Interviewer: The target is a bacterial SGNH hydrolase-type esterase domain-containing protein, possibly just one domain of it: MKTIICYGDSNTWGYNPVSKERHEYNSRWTTVLQRELGNDYLVIPEGLNGRTTVWEDPIELHKNGASYLPPCLESHKPVDLVVIMLGTNDLKQRFSLPEVDIAAGAGVLVDIVKKVISAREAQLLKF

The starting binder is a nanobody: DVQLQASGGGSVQAGGSLRLSCVASQNLSNFQLMGWYRQVPGSQRERVALILQQWPDYAGSVEGRFTISRDNAKNSIYLQMNNLKPEDSAVYYCRAYSSPHYWGQGTQVTVSS

What does the site look like?

Designer: On the target, it spans helical residues such as Trp29, Val32, Leu33, Glu36 and Leu37, and strand residues such as Ile4, Tyr41, Leu81, Val83 and Gln123 to Leu125. Numbering is sequential along each chain and follows no antibody scheme. All structures and binding effects here are model predictions, not experimental findings. Each variant is compared with the template, the best design so far.

Interviewer: The starting design has no reliable pose, so its CDR3 residues Tyr97 and Ser99 have no contacts to report. What is the net effect of Y97N with S99N?

Designer: A predicted gain in binding, and this becomes the template. Binder Asn97 grazes target Trp29 and Val32, while binder Asn99 brushes target Ser27. Removing a bulky ring may let the loop settle, but the mutations come together, so neither earns the credit alone.

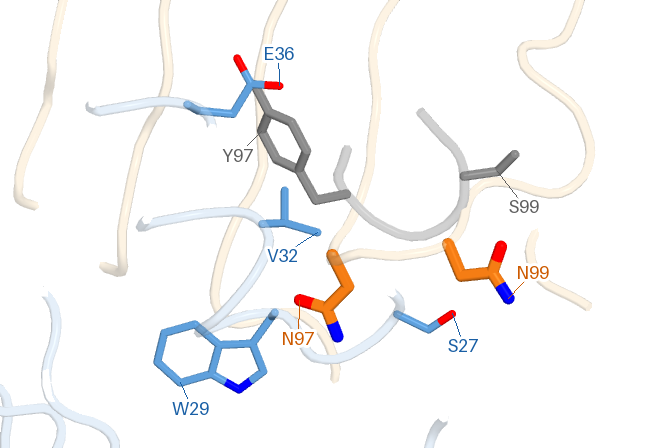
Y97N and S99N near target Ser27, Trp29, Val32 and Glu36, with old side chains gray, new ones orange and target residues blue. Only one of the repeated predictions is pictured each time, with dashes for its possible hydrogen bonds; a bond that most other predictions lack is treated as absent in the text.

Interviewer: Binder Asp57 in CDR2 rests against target Leu37, and binder Ser98 in CDR3 lightly touches target Ser27 and Trp29. Do D57N and S98R reduce the hold?

Designer: Yes, the predicted hold is greatly reduced, with no dependable pose. Arginine may be too large for that spot, though this pair cannot establish it.

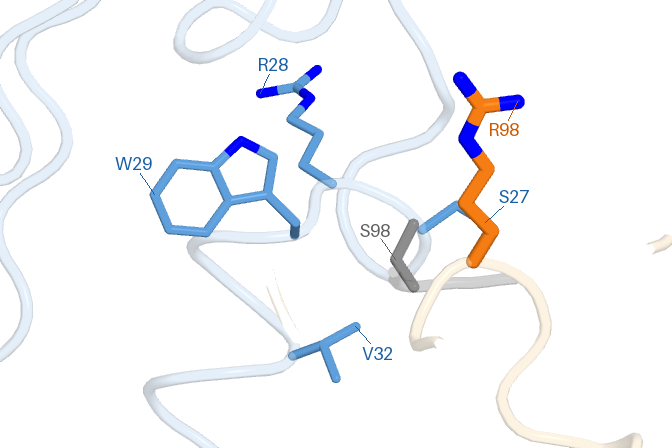
S98R beside target Ser27, Arg28, Trp29 and Val32.

Interviewer: Binder Leu50 in CDR2 lies against target Glu36. Is L50I likely to hurt the interaction?

Designer: No, the predicted interaction stays about the same, and the template stands. The isoleucine leans on target Leu37 instead, apparently trading one packing contact for a comparable one.

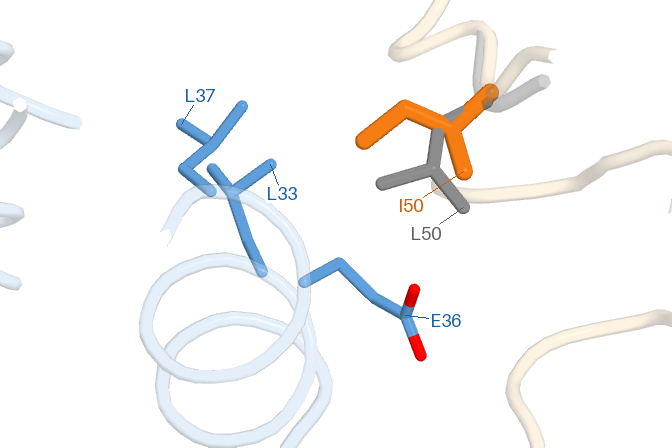
L50I with target Leu33, Glu36 and Leu37.

Interviewer: Neither binder Ser29 in CDR1 nor Gln54 in CDR2 keeps steady contact with the target. Do S29N and Q54S strengthen or weaken binding?

Designer: They are predicted to strengthen it, and both carry forward. Neither new residue makes a steady contact, and binder Trp55 loses its packing against target Tyr41, so the contacts don't explain the gain.

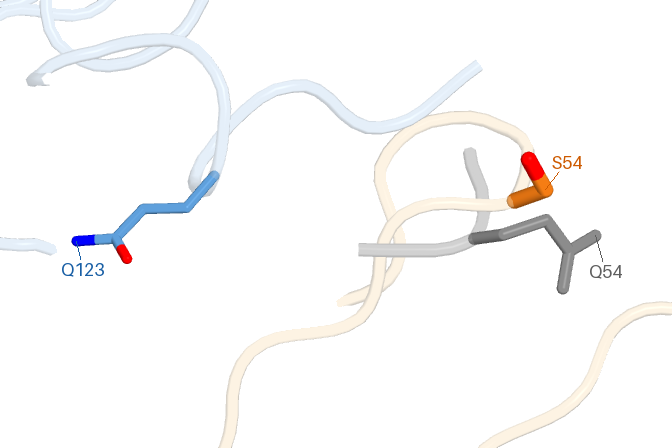
Q54S near target Gln123.

Interviewer: Binder Trp55 in CDR2 packs against target Ile4 and Leu81. Binder Ser98 now nestles against target Ser27 and Val32, hydrogen-bonding to the Ser27 backbone. What is the net effect of W55H with S98D?

Designer: A large predicted loss, leaving the binder without a credible placement. Histidine offers less hydrophobic surface, and aspartate puts a charge into a close contact. Either could be responsible.

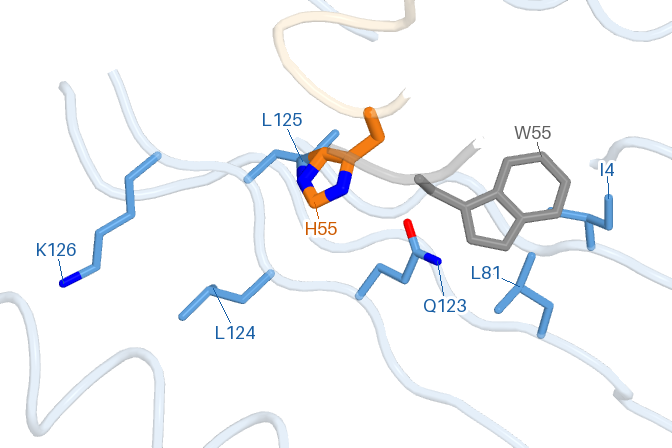
W55H among target Ile4, Leu81 and Gln123 to Lys126.

Interviewer: Binder Asp57 still meets target Leu37, and binder Asn97 skims target Trp29 and Val32. Do D57L and N97F loosen the grip?

Designer: Yes, the modelled grip is far weaker, and no clear pose emerges. Position 97 regains an aromatic ring like the one in the starting design, which also lacks a pose. That suggests crowding, but losing the polar group at 57 could matter too.

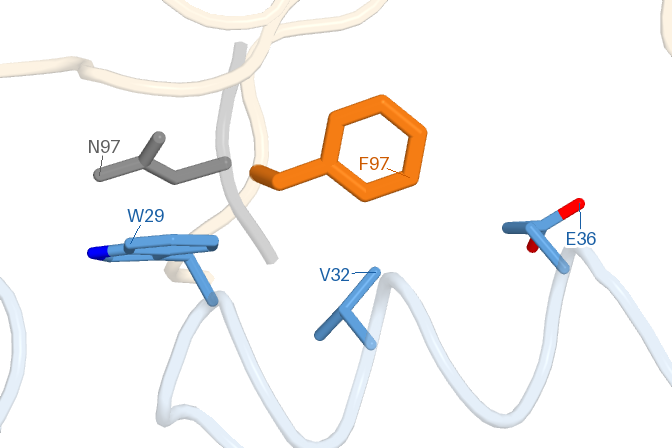
N97F near target Trp29, Val32 and Glu36.

Interviewer: The binder's Leu33, in CDR1, sits against the target's Val32 and Leu33, while binder Ser98 has its hydrogen bond to the target backbone. Are L33V and S98N likely to hurt?

Designer: Yes, they are predicted to hurt badly, and the pose becomes uncertain. Valine may fall short of the helix, or asparagine may not fit where serine does. Every replacement of Ser98 so far accompanies a large drop, though always alongside another mutation.

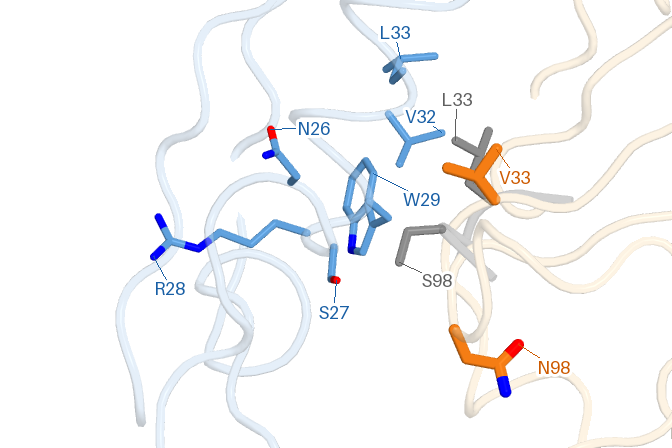
L33V and S98N laid onto the template's pose, with target Asn26 to Trp29, Val32 and Leu33.

Interviewer: Consider binder Trp55 again, against target Ile4 and Leu81. Does W55I alone strengthen or weaken binding?

Designer: It is predicted to weaken it sharply, with no trustworthy pose left. Isoleucine is hydrophobic too, so that property alone is insufficient. The position probably needs the reach and flat face of a sizeable ring.

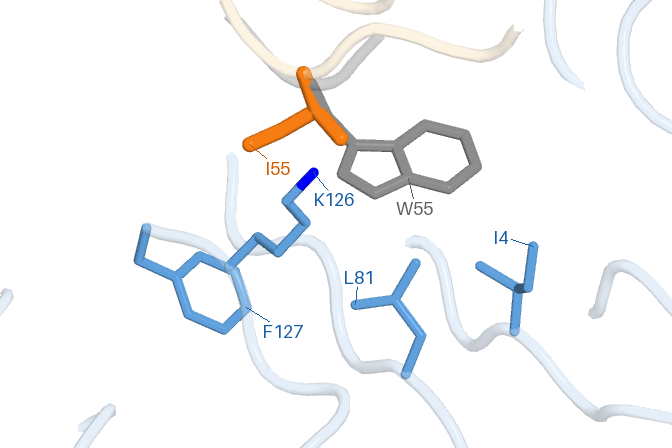
W55I laid onto the template's pose, near target Ile4, Leu81, Lys126 and Phe127.

Interviewer: Next door in CDR2, binder Pro56 has no lasting contact with the target. What is the net effect of P56W?

Designer: A large loss in predicted binding, and the binder no longer settles in a definite place. Lost contacts can't account for that. Proline restricts the backbone and may hold Trp55 in position, or the added bulk may simply not fit.

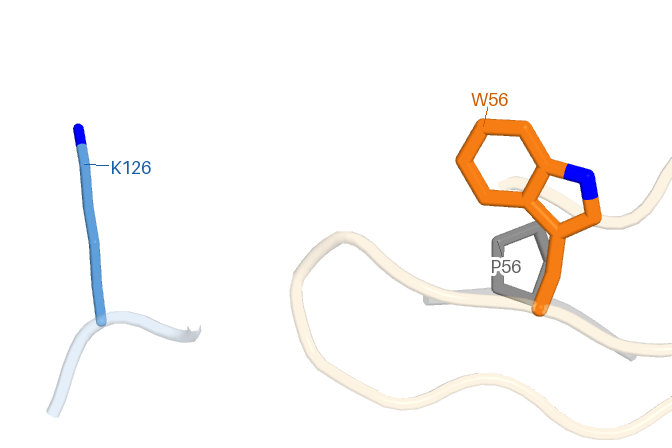
P56W near target Lys126.

Interviewer: Binder Leu52 in CDR2 touches target Trp29, Val83 and Met85. Does L52V reduce the hold?

Designer: No, the predicted hold becomes firmer, making this the template. The valine packs against target Trp29 and Leu33, and binder Trp55 recovers its contact with target Tyr41. A shorter hydrophobic side chain may let the whole loop seat better.

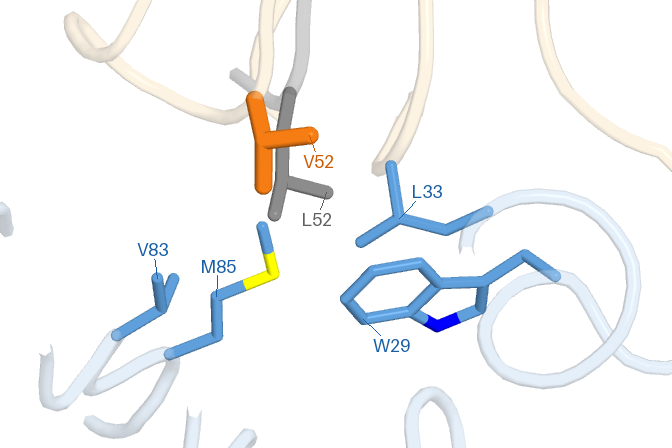
L52V among target Trp29, Leu33, Val83 and Met85.

Interviewer: Back to the binder's Leu33, against the target's Val32 and Leu33. Is L33F likely to hurt the interaction?

Designer: No, it is expected to help, and it is kept. Phenylalanine meets the same target residues, and binder Gln32 gains a hydrogen bond to target Asn11. The broader ring plausibly covers the helix better and steadies CDR1, which fits the earlier suspicion that valine is too small.

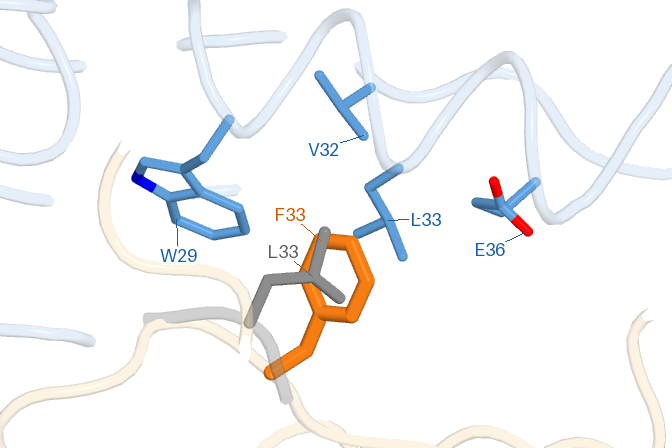
L33F against target Trp29, Val32, Leu33 and Glu36.

Interviewer: Binder Val52 now contacts target Leu33 and Val83, and binder Arg95 in CDR3 forms a salt bridge with target Glu36. Do V52D and R95G strengthen or weaken binding?

Designer: They are predicted to weaken it severely, and the pose can no longer be trusted. Aspartate brings a charge into a hydrophobic patch, while glycine removes the salt bridge. Both are likely costly, but their shares are unknown.

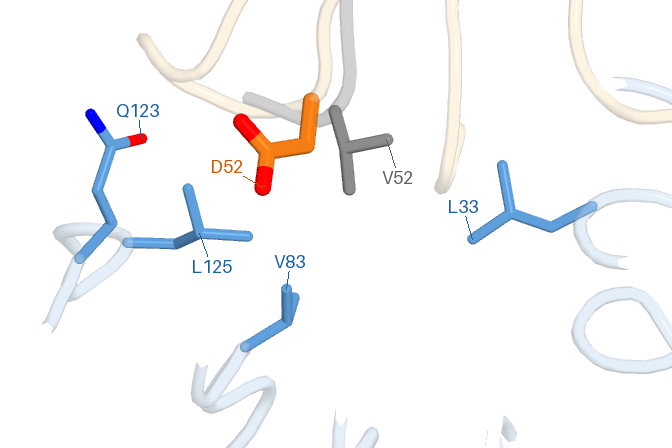
V52D laid onto the template's pose, near target Leu33, Val83, Gln123 and Leu125.

Interviewer: Binder Gln53 in CDR2 lies against target Leu125 and Phe127. What is the net effect of Q53I?

Designer: A net gain in computed binding, so the template takes it. Isoleucine lines up along target Gln123, Leu124 and Leu125, and binder Ser54 gains a hydrogen bond to target Gln123. Isoleucine branches close to the backbone and favors an extended shape, which may suit lying beside this strand.

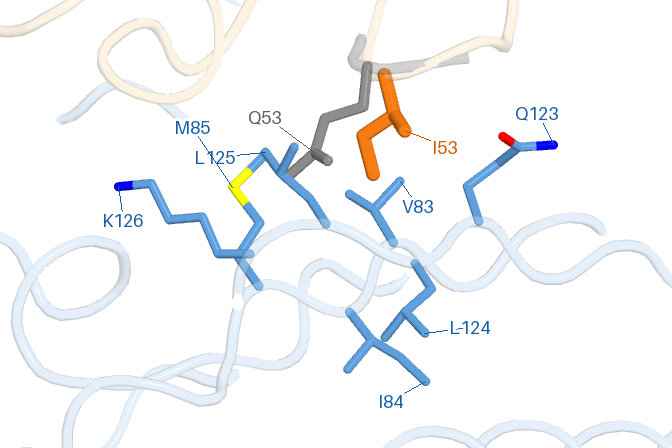
Q53I beside target Val83 to Met85 and Gln123 to Lys126.

Interviewer: Binder Gln32 in CDR1 hydrogen-bonds to target Asn11 and touches Trp29 and Met85. Binder Trp55 now covers target Ile4, Leu37, Tyr41, Leu81 and Gln123. Do Q32N and W55F reduce the hold?

Designer: No, the predicted hold is essentially unaffected, and the template stays. Asn32 keeps target Asn11 and Trp29 but loses Met85. Phe55 packs against target Tyr41 and Leu81 and makes a backbone hydrogen bond with Gln123. Elsewhere, binder Phe33 leaves target Glu36, and binder Asn99 loses a hydrogen bond to the target's Ser27 backbone. A hydrophobic aromatic ring at 55 seems to preserve enough of the fit.

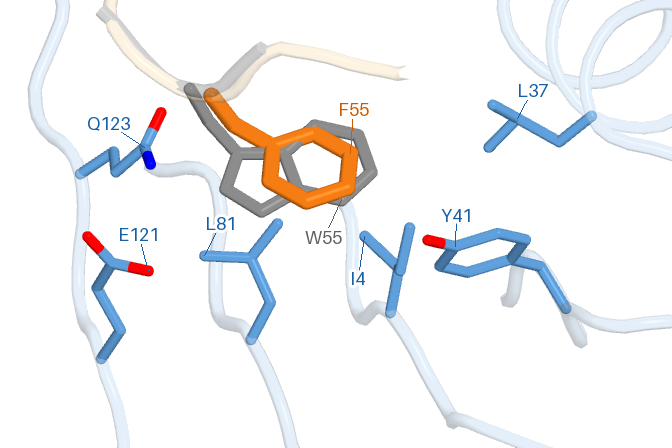
W55F among target Ile4, Leu37, Tyr41, Leu81, Glu121 and Gln123.

Interviewer: Binder Asp57 rests on target Leu37 and now hydrogen-bonds to Tyr41. Is D57N alone likely to hurt?

Designer: No, the modelled interaction is about the same, so it isn't adopted. Asparagine keeps both contacts, suggesting that the charge is dispensable. That points toward S98R in the earlier pairing, although the template has since changed.

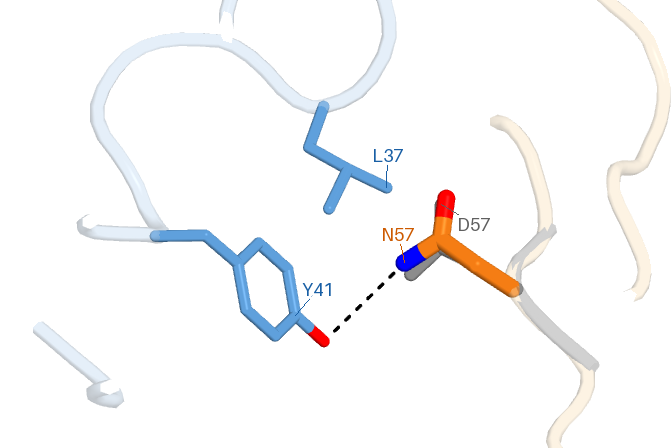
D57N with target Leu37 and Tyr41.

Interviewer: Binder Arg95 pairs with target Glu36. Does R95K strengthen or weaken binding?

Designer: Neither; predicted binding stays about level, and arginine remains. Lysine preserves the salt bridge, so either positive side chain seems adequate. Binder Phe33, Leu50 and Asn99 pick up contacts with target Trp29, Leu33 and His23 respectively, without a net benefit.

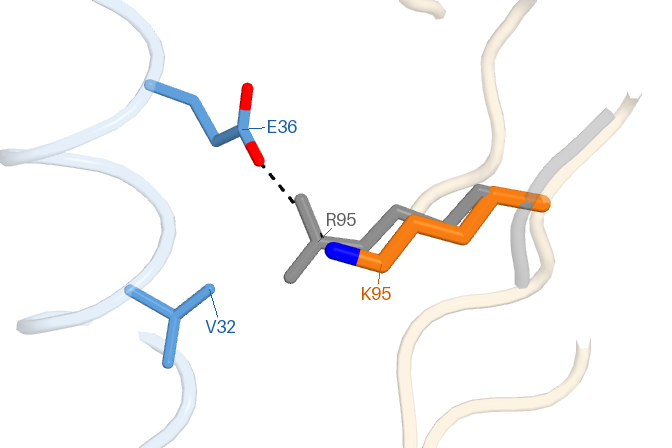
R95K near target Val32 and Glu36.

Interviewer: Binder Ser54 hydrogen-bonds to target Gln123. Binder Asn99 touches target His23 and hydrogen-bonds to the Ser27 backbone. What is the net effect of S54A with N99S?

Designer: No net effect is predicted, and the template is unchanged. Ala54 only grazes target Gln123, and Ser99 retains just the His23 contact. The lost hydrogen bonds apparently add little, perhaps because water can replace them. This hints that Y97N matters more than S99N in the first variant.

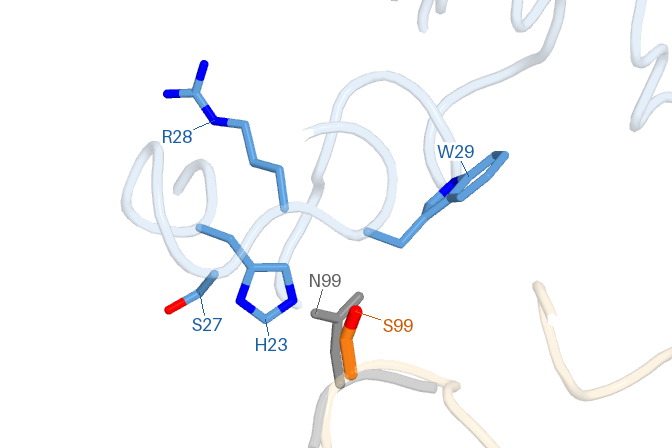
N99S near target His23, Ser27, Arg28 and Trp29.

Interviewer: Binder Ile53 runs along target Gln123 to Leu125, and binder Asp57 engages target Leu37 and Tyr41. Do I53L and D57G reduce the hold?

Designer: Yes, the predicted hold drops steeply. Leu53 contacts target Val83, Met85, Gln123 and Leu125, while Gly57 has no steady contact. Losing the link to target Tyr41 and making the loop more flexible could explain it, but leucine's different shape may also contribute.

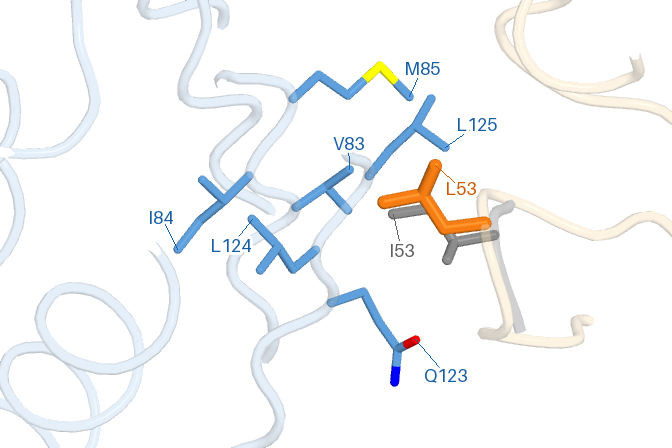
I53L beside target Val83 to Met85 and Gln123 to Leu125.

Interviewer: Which design comes out best overall?

Designer: The template carrying S29N, L33F, L52V, Q53I, Q54S, Y97N and S99N. It has a confidently modelled interface and is predicted to bind far better than the start: DVQLQASGGGSVQAGGSLRLSCVASQNLNNFQFMGWYRQVPGSQRERVALIVISWPDYAGSVEGRFTISRDNAKNSIYLQMNNLKPEDSAVYYCRANSNPHYWGQGTQVTVSS

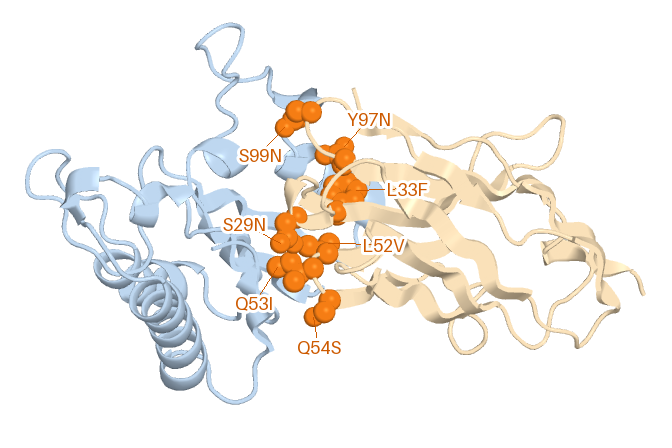
The final complex, with the target pale blue, the binder pale orange and side chains that differ from the start as orange spheres.

Interviewer: What does this target want from a binder?

Designer: The predictions favor hydrophobic side chains of the right shape. Binder Phe33 covers the target helix at Val32 and Leu33, compact Val52 fits against target Leu33 and Val83, and Ile53 follows the target strand from Gln123 to Leu125. Position 55 suits tryptophan, or apparently phenylalanine, against target Tyr41 and Leu81, with proline retained at 56.

Around that core, they favor polar partners: arginine or lysine at 95 for target Glu36, aspartate or asparagine at 57 for target Tyr41, and an amide at 32 for target Asn11. Binder framework residues Tyr37 and Arg47 also hydrogen-bond to target Glu36, the latter to its backbone, though no variant tests them. Positions 50, 54 and 99 look more forgiving.

The clearest changes to avoid are isoleucine at 55 and tryptophan at 56. Evidence from paired mutations also argues, less firmly, against shrinking 33, charging 52, stripping the polar side chain from 57 or 95, placing an aromatic ring at 97, and replacing Ser98 with anything larger.